Researcher: The binder covers a surface of helices, a strand edge and neighbouring loops on a YbjN domain-containing protein from Pseudonocardiaceae.

The target sequence is: MAAWADLVRFVDREYDVTRRGADEVRVRIHYSGEDVDDDERTQIAVVAREQVDGQEWVQIATPFARVGEVDVRQVLASVGATTVVGGVVIMGDYLVLRHSLPLRNLDLNEFVEPLELVAGSAELLEEQFTGGDYY

The starting minibinder is: RSPFLRVNSLEAFYELARELVDEQVAKFKGDEDVARNYLVFVDDPDLDGGKPVRYFVYTSVRLEDGEVVITLKIRRVRR

A model of the two together, with the target as the first chain:
């Protein structure tokens, strides 16, 4: 993967894109429920183009809670215990699980794997800490 | 162990899921919770028209009110 445009074309083809911008695309990733009574769960992931030291990077950012609605210390402890890929940041009023990759020479598999793992992890955190499917 | 895993059949996936739980049980010392998220690609030609099916897998072991609680959650990634 050499260019942002190629990544956006791939994402648009393979995922449920909910919004497009010049430097970002937002996707809704769908996960089956565990119980016979559970409907499909979803998670929004923002895929953004960023510059780091003159190099293009792609950032995956998945909001999963509002800062004021959860115990942030417990969230951080849970992420530290469970998550190999992604870290928690505060962005505005939101807790966000975030992971960044260099865009140069990025294979599509190298993008799909962290995208789906990070979004799934954020969905699990949302369920655990808010009990909902708001994000 | 990598959180990105691949197996070539649904049967192998169920065996892998059991192994992931067993690994967490083996790590559990009775004090700190152990837990891990995985993304598992099941590359079974009989599923989804031969495309790999992806599962998000969560495993944990914890002590709750004097009892060991083991959790395994499996969710298919859907389009």
């Amino acid at each position: 993967m050499a260019a942002w445009a190629d990544l956006v074309r791939f994402v648009d083809r393979e995922y449920d894109v909910t919004r497009r911008g010049a430097d970002e695309v937002r996707v809704r990733i769908h996960y089956s429920g565990e119980d016979v009574d559970d409907d499909e769960r979803t998670q929004i992931a923002v895929v953004a183009r960023e510059q780091v030291d003159g190099q293009e990077w792609v950032q995956i950012a998945t909001p999963f809670a509002r800062v004021g609605e959860v115990d942030v210390r417990q969230v951080l402890a849970s992420v530290g215990a469970t998550t190999v890929v992604g870290g928690v940041v505060i962005m505005g009023d939101y807790l966000v699980l975030r992971h960044s990759l260099p865009l140069r020479n990025l294979d599509l598999n190298e993008f799909v794997e962290p995208l789906e793992l990070v979004a799934g992890s954020a969905e699990l955190l949302e369920e655990q800490f808010t009990g909902g499917d708001y994000y | 162990r990598s959180p990105f895993l691949r197996v070539n059949s649904l049967e192998a996936f169920y065996e892998l899921a059991r192994e992931l739980v067993d690994e967490q049980v083996a790590k559990f010392k009775g004090d700190e919770d152990v837990a891990r998220n995985y993304l598992v690609f099941v590359d079974d030609p009989d599923l989804d028209g031969g495309k790999p099916v992806r599962y998000f897998v969560y495993t944990s072991v914890r002590l709750e009110d004097g009892e060991v609680v083991i959790t395994l959650k499996i969710r298919r990634v859907r389009r």

How do they fit together?

Modeller: The structures and outcomes here all come from computation, with no measurement of binding behind them. Binder F4, L39 and F56 gather around target L117, on a helix that also carries the acidic E113 and E116. Binder R76 and R78 pair their backbone with the target strand at S32 and H30, while binder N37 does the same with target T82 in a loop. Each mutant is compared with the template, meaning the best design so far.

Researcher: What does K29P/T71V do?

Modeller: It comes out about level in the prediction, so the template stays. Neither position has a lasting contact with the target, before or after. Elsewhere, binder R78 gains a hydrogen bond to target S32, and binder N37 loses its backbone pairing with target T82.

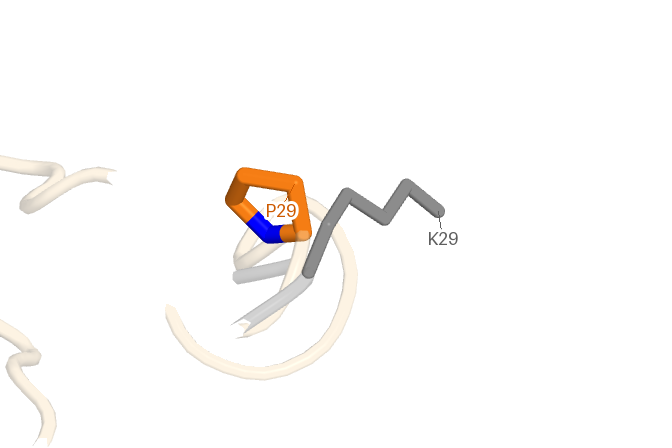
Binder K29P has no target residue near enough to draw; close-ups show old side chains in gray, new ones in orange and target residues in blue. Only one of the repeated predictions is pictured each time, with dashes for its possible hydrogen bonds; the description keeps to bonds found in a majority of the models.

Researcher: How about F56S/V77I?

Modeller: That mutant comes out behind and is dropped. On the binder's third strand, F56 lies against target Y31, L117, G120 and S121, whereas serine reaches only Y31. Binder I77 keeps valine's contacts with target Y31 and E116, so the missing ring is the likelier cause. A glycine in a helix leaves room that a large side chain can fill.

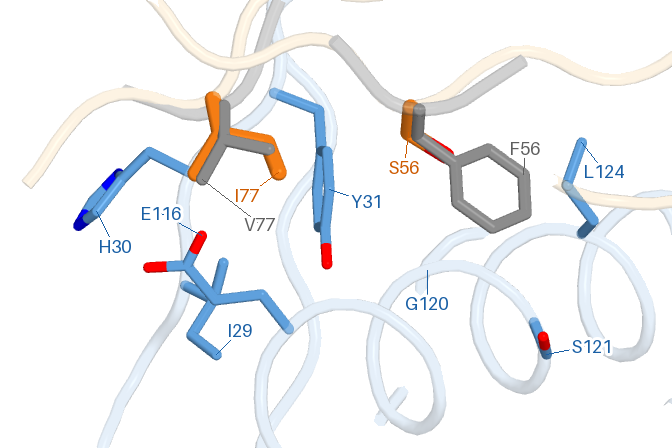
Binder F56S/V77I is shown with target residues including Y31, E116, G120 and S121.

Researcher: And E32K/R76K?

Modeller: The prediction hardly moves, and neither change is kept. Binder loop position 32 makes no steady contact with either charge. At binder position 76, lysine loses a hydrogen bond to target S32 but preserves the backbone pairing, which needs no particular side chain.

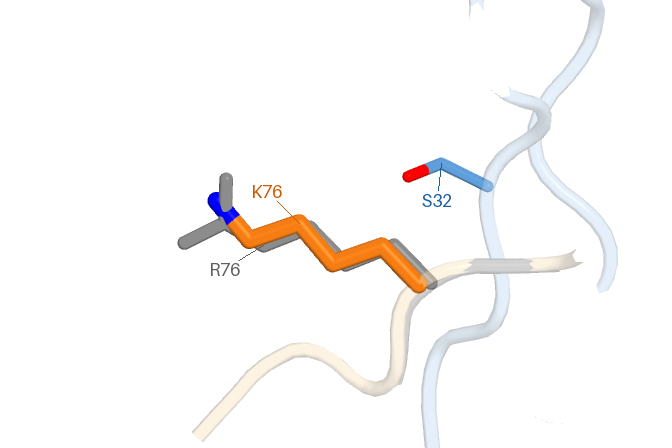
Binder R76K is shown beside target S32.

Researcher: What happens with K29E/R76K?

Modeller: It ties with the template, which stays. Binder K76 again pairs with target S32, and binder position 29 remains out of contact. The touch between binder A35 and target T82 disappears without evident cost.

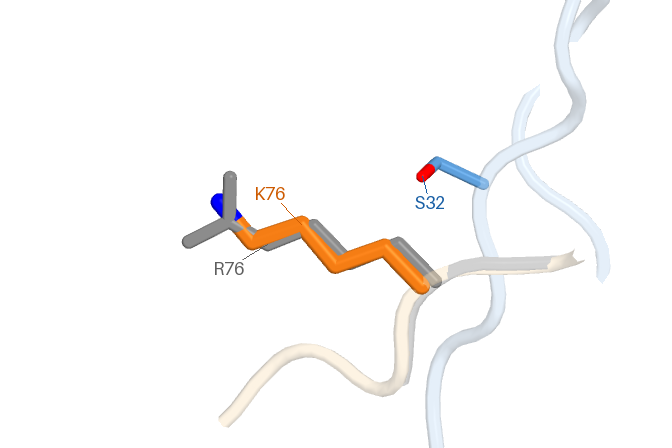
Target S32 appears next to the binder's R76K change.

Researcher: What about A35G/Y58H?

Modeller: This comes out ahead in the prediction and becomes the template. On the binder's second strand, A35 rests against target T82, while glycine instead forms a backbone hydrogen bond with target A81. Binder H58 keeps tyrosine's contact with target L124 and adds T82. Binder K73 also reaches target L124, though binder R78 stops leaning on target H30. Glycine's flexibility may let the backbone pairing extend, but neither change can take the credit alone.

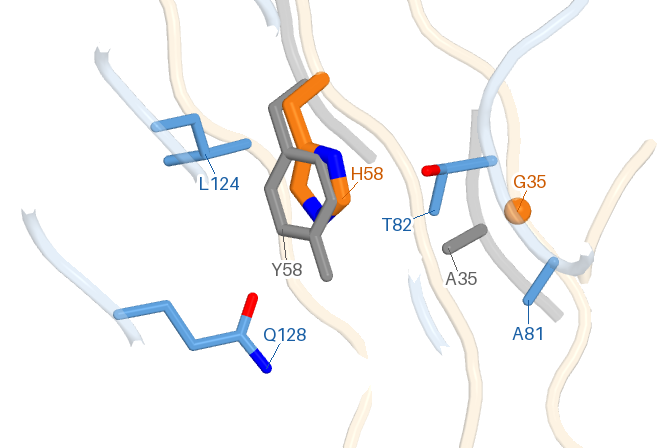
Binder A35G/Y58H is shown with target A81, T82, L124 and Q128.

Researcher: How does F4W/R6G fare?

Modeller: It falls behind and is set aside. On the binder's first strand, tryptophan keeps phenylalanine's contacts with target V85, E113, P114 and L117, adding a hydrogen bond to the E113 backbone. However, glycine removes the salt bridge that binder R6 makes with target E113 in this template, and binder L39 loses touch with target L117. Either the lost charge pair or crowding by the larger ring could be responsible.

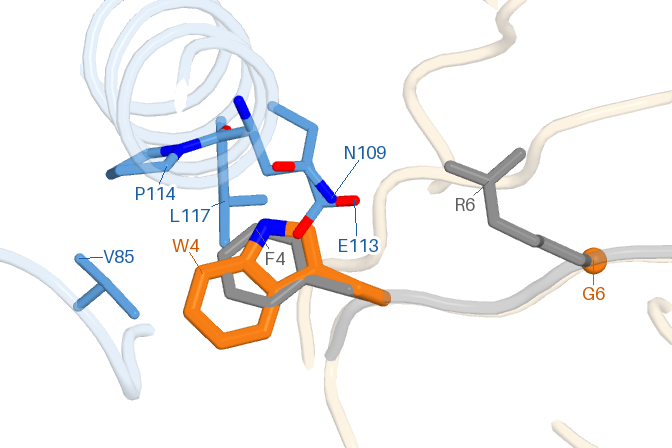
Binder F4W/R6G is shown with target V85, N109, E113, P114 and L117.

Researcher: And F56T/I74N?

Modeller: The prediction puts it behind, so the template holds. Threonine at binder position 56 retains only target Y31, just as serine does, and binder G35 loses its bond to target A81. Binder position 74 merely grazes target S32, G33 and E34 in either form. Both mutants that shrink F56 point to a need for its bulk, although each carries another change.

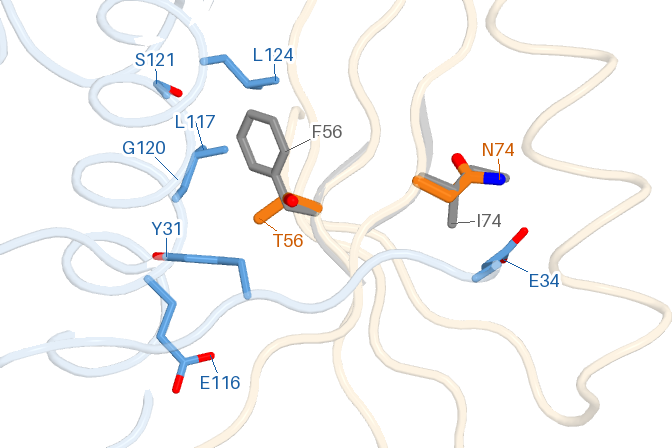
Binder F56T/I74N appears with target residues including Y31, E34, L117, G120 and S121.

Researcher: What comes of N37T/R78Y?

Modeller: It finishes roughly even and is not adopted. Binder T37 preserves asparagine's backbone pairing with target T82 and hydrogen bond to S121, so another small polar residue seems to fit. Binder Y78 still pairs with target H30, trading arginine's salt bridge to target E40 for contact with S32. The bridge from binder R6 to target E113 also goes, suggesting that it is not essential.

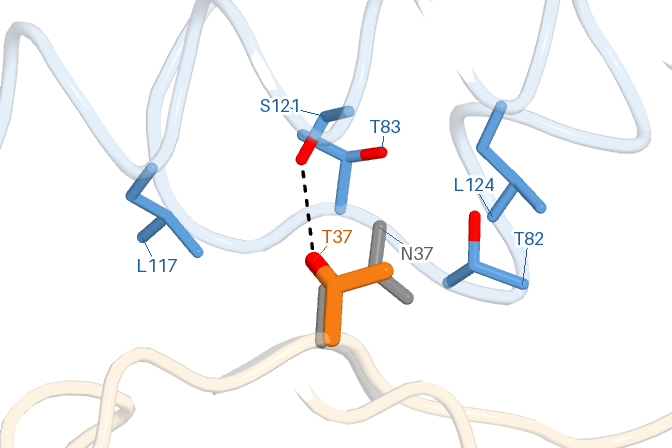
Binder N37T is shown with target T82, T83, L117, S121 and L124.

Researcher: What about R6I/N37H?

Modeller: That one comes out far behind and is discarded. Binder I6 cannot form arginine's salt bridge with target E113. Binder H37 keeps asparagine's hydrogen bonds and also presses against target T82, S121 and L124. The ring may be too bulky there, but the contacts do not clearly explain so large a drop.

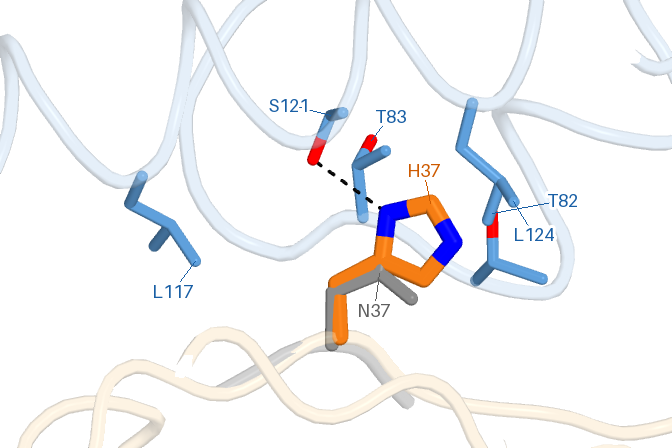
Binder N37H is shown among target T82, T83, L117, S121 and L124.

Researcher: How does D33P/R54H do?

Modeller: It moves ahead in the prediction, and both changes enter the template. On the binder's third strand, H54 stays against target E116, replacing arginine's salt bridge with a hydrogen bond. Binder position 33 only brushes target A81, before and after. Proline may stiffen that loop, or the shorter histidine may be easier to hold in place; their effects cannot be separated.

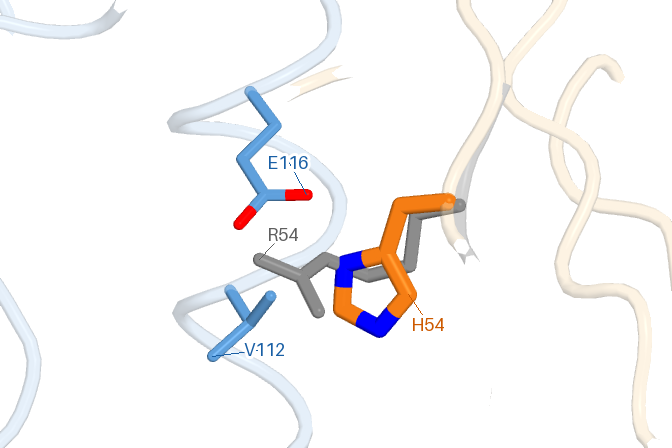
Binder R54H is shown with target V112 and E116.

Researcher: And F13L/Y55F?

Modeller: The result is a draw, leaving the template as it is. Binder helix position 13 does not engage the target. Without its hydroxyl, binder position 55 loses both its hydrogen bond and its contact with target E34. Meanwhile binder Y14 meets that glutamate and binder R75 meets target S32, which may compensate.

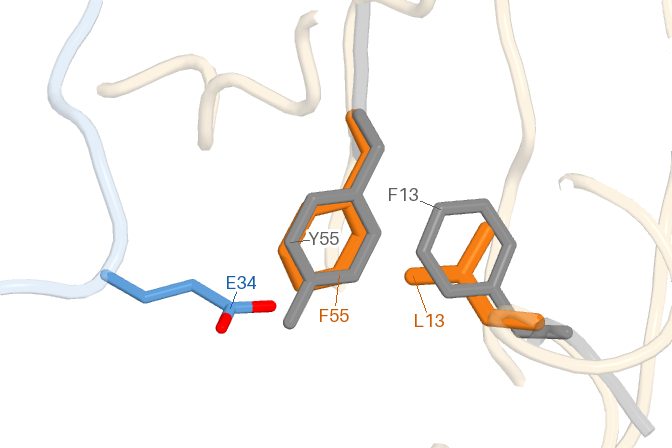
Binder F13L/Y55F is shown with target E34.

Researcher: What does D43N/D46N do?

Modeller: It makes no appreciable difference and is not kept. Both changes remove negative charge from binder loop positions that have no stable target contact in either form.

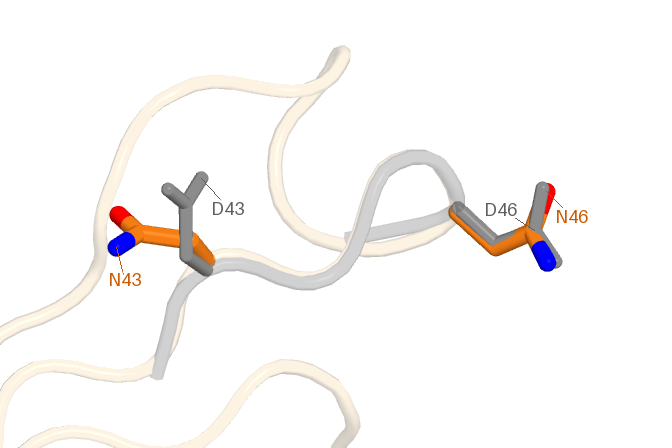
Binder D43N/D46N is shown with no target residue close enough to draw.

Researcher: How about F4H/K73L?

Modeller: It comes out level, so the template stands. Binder H4 holds on to target E113 and L117 but lets go of V85 and P114. Binder L73 only skims target L124, where lysine makes fuller contact, and binder Y55 parts from target E34. The contacts do not explain why these losses are tolerated.

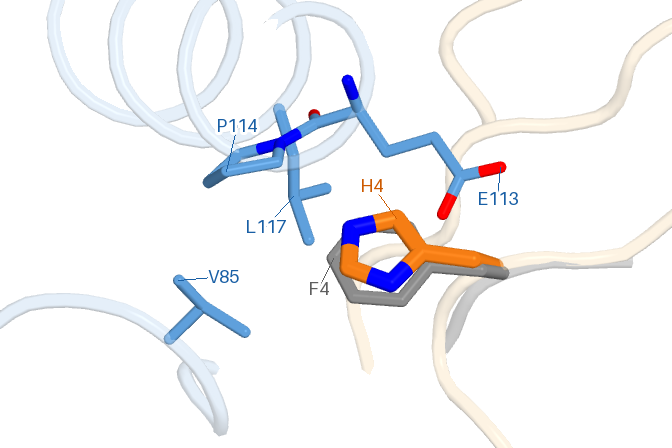
Binder F4H appears with target V85, E113, P114 and L117.

Researcher: And K29R/K51R/Y55F?

Modeller: Neither ahead nor behind, it is not carried forward. The binder's two loop changes preserve charge and stay clear of the target. Binder F55 again gives up tyrosine's hydrogen bond to target E34, this time with nothing gained elsewhere, so that bond appears dispensable.

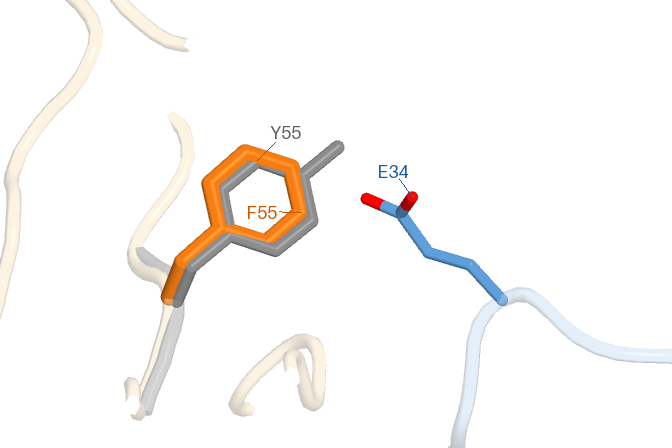
Binder Y55F is shown beside target E34.

Researcher: What happens with R76M/V77E?

Modeller: This mutant lands behind the template and is dropped. On the binder's fourth strand, M76 keeps the backbone pairing with target S32 and adds contact there. Binder V77 sits against target Y31 and E116; glutamate swaps Y31 for I29 and puts a negative charge beside E116. Repulsion is a plausible cause, though binder G35 and Y55 also lose their bonds to target A81 and E34.

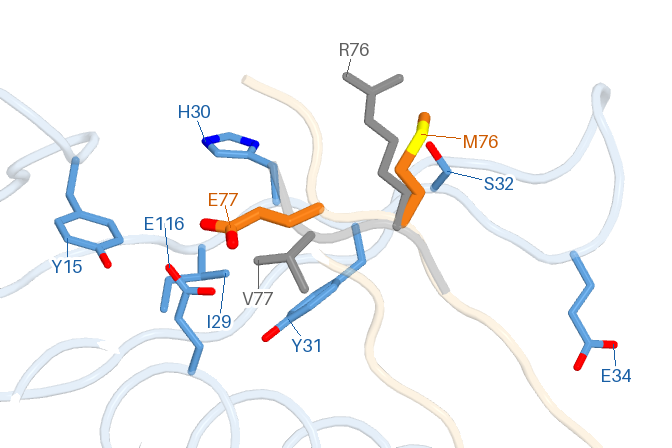
Binder R76M/V77E is shown with target residues including I29, Y31, S32 and E116.

Researcher: What about R18E/D46N/T59V?

Modeller: It comes out ahead in the prediction, and all three changes join the template. They lie in the binder's helix, a loop and the third strand, respectively, and none touches the target consistently, before or after. Binder R75 gains contact with target S32, while binder Y55 loses target E34. These shifts offer no clear explanation. Valine suits strands and might steady the fold, but that is conjecture.

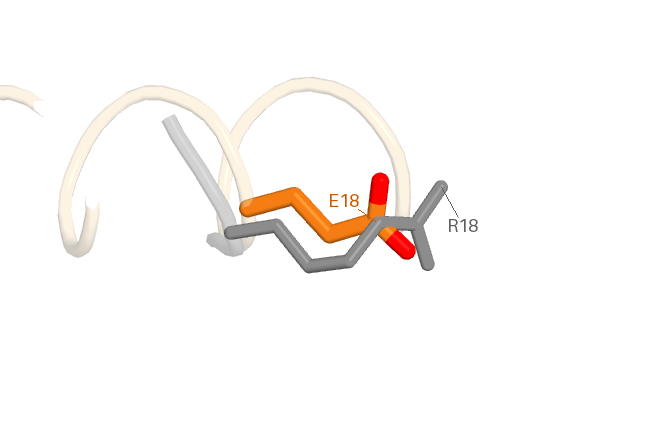
Binder R18E is shown without target residues, as none is near enough.

Researcher: How does L39E/H58N fare?

Modeller: It falls far behind and is not kept. In the template, binder L39 nestles among target E113, E116 and L117, and binder H58 touches target L124. The mutant cannot be placed reliably on the target, so its contacts are unknown. Replacing a hydrophobic side chain with an acid between two target glutamates probably does harm, though H58N may contribute.

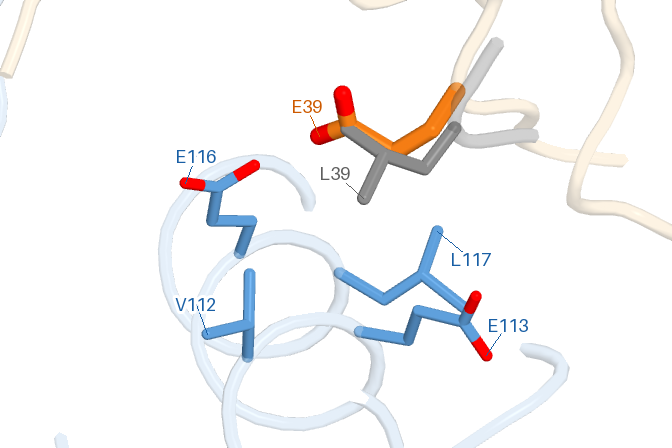
Binder L39E is shown with target V112, E113, E116 and L117.

Researcher: Which design is best overall?

Modeller: The template carrying R18E/D33P/A35G/D46N/R54H/Y58H/T59V. It comes out far ahead of the start in the prediction, with a confidently modelled interface.

Its sequence is: RSPFLRVNSLEAFYELAEELVDEQVAKFKGDEPVGRNYLVFVDDPNLDGGKPVHYFVHVSVRLEDGEVVITLKIRRVRR

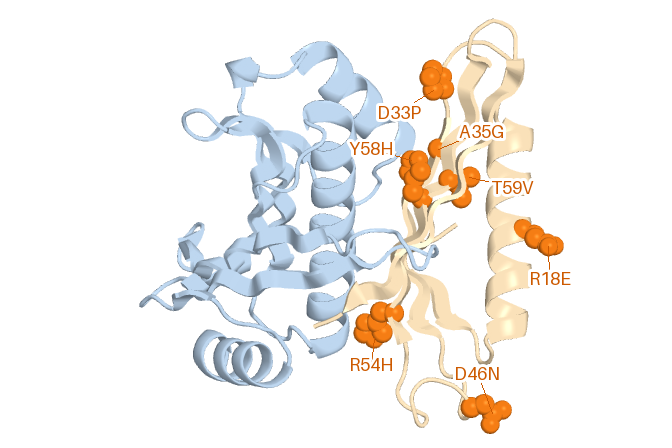
The whole final complex shows the target in pale blue and the binder in pale orange, with side chains that differ from the start as orange spheres.

Researcher: So what does this target want from a binder?

Modeller: The predictions favor a hydrophobic centre around target L117, with a large ring at binder position 56, leucine at 39 and a nonpolar residue nearby at 77. Binder position 4 accommodates phenylalanine or histidine.

On either side they favor backbone pairing, from binder 35 and 37 to target A81 and T82, and from binder 76 and 78 to target S32 and H30. Binder 37 seems to suit a small polar side chain, while 76 and 78 tolerate some variation. In the binder, G35 with H58 and P33 with H54 are favored as pairs, and E18, N46 and V59 as a group. Around the rim, binder R6, K73, R75 and R79 form modelled salt bridges with target glutamates.

The binder changes to avoid are shrinking F56, placing acids at 39 or 77 beside target E116, and replacing R6 while enlarging position 4 or 37. Each of those warnings is inferred from mutants with more than one change.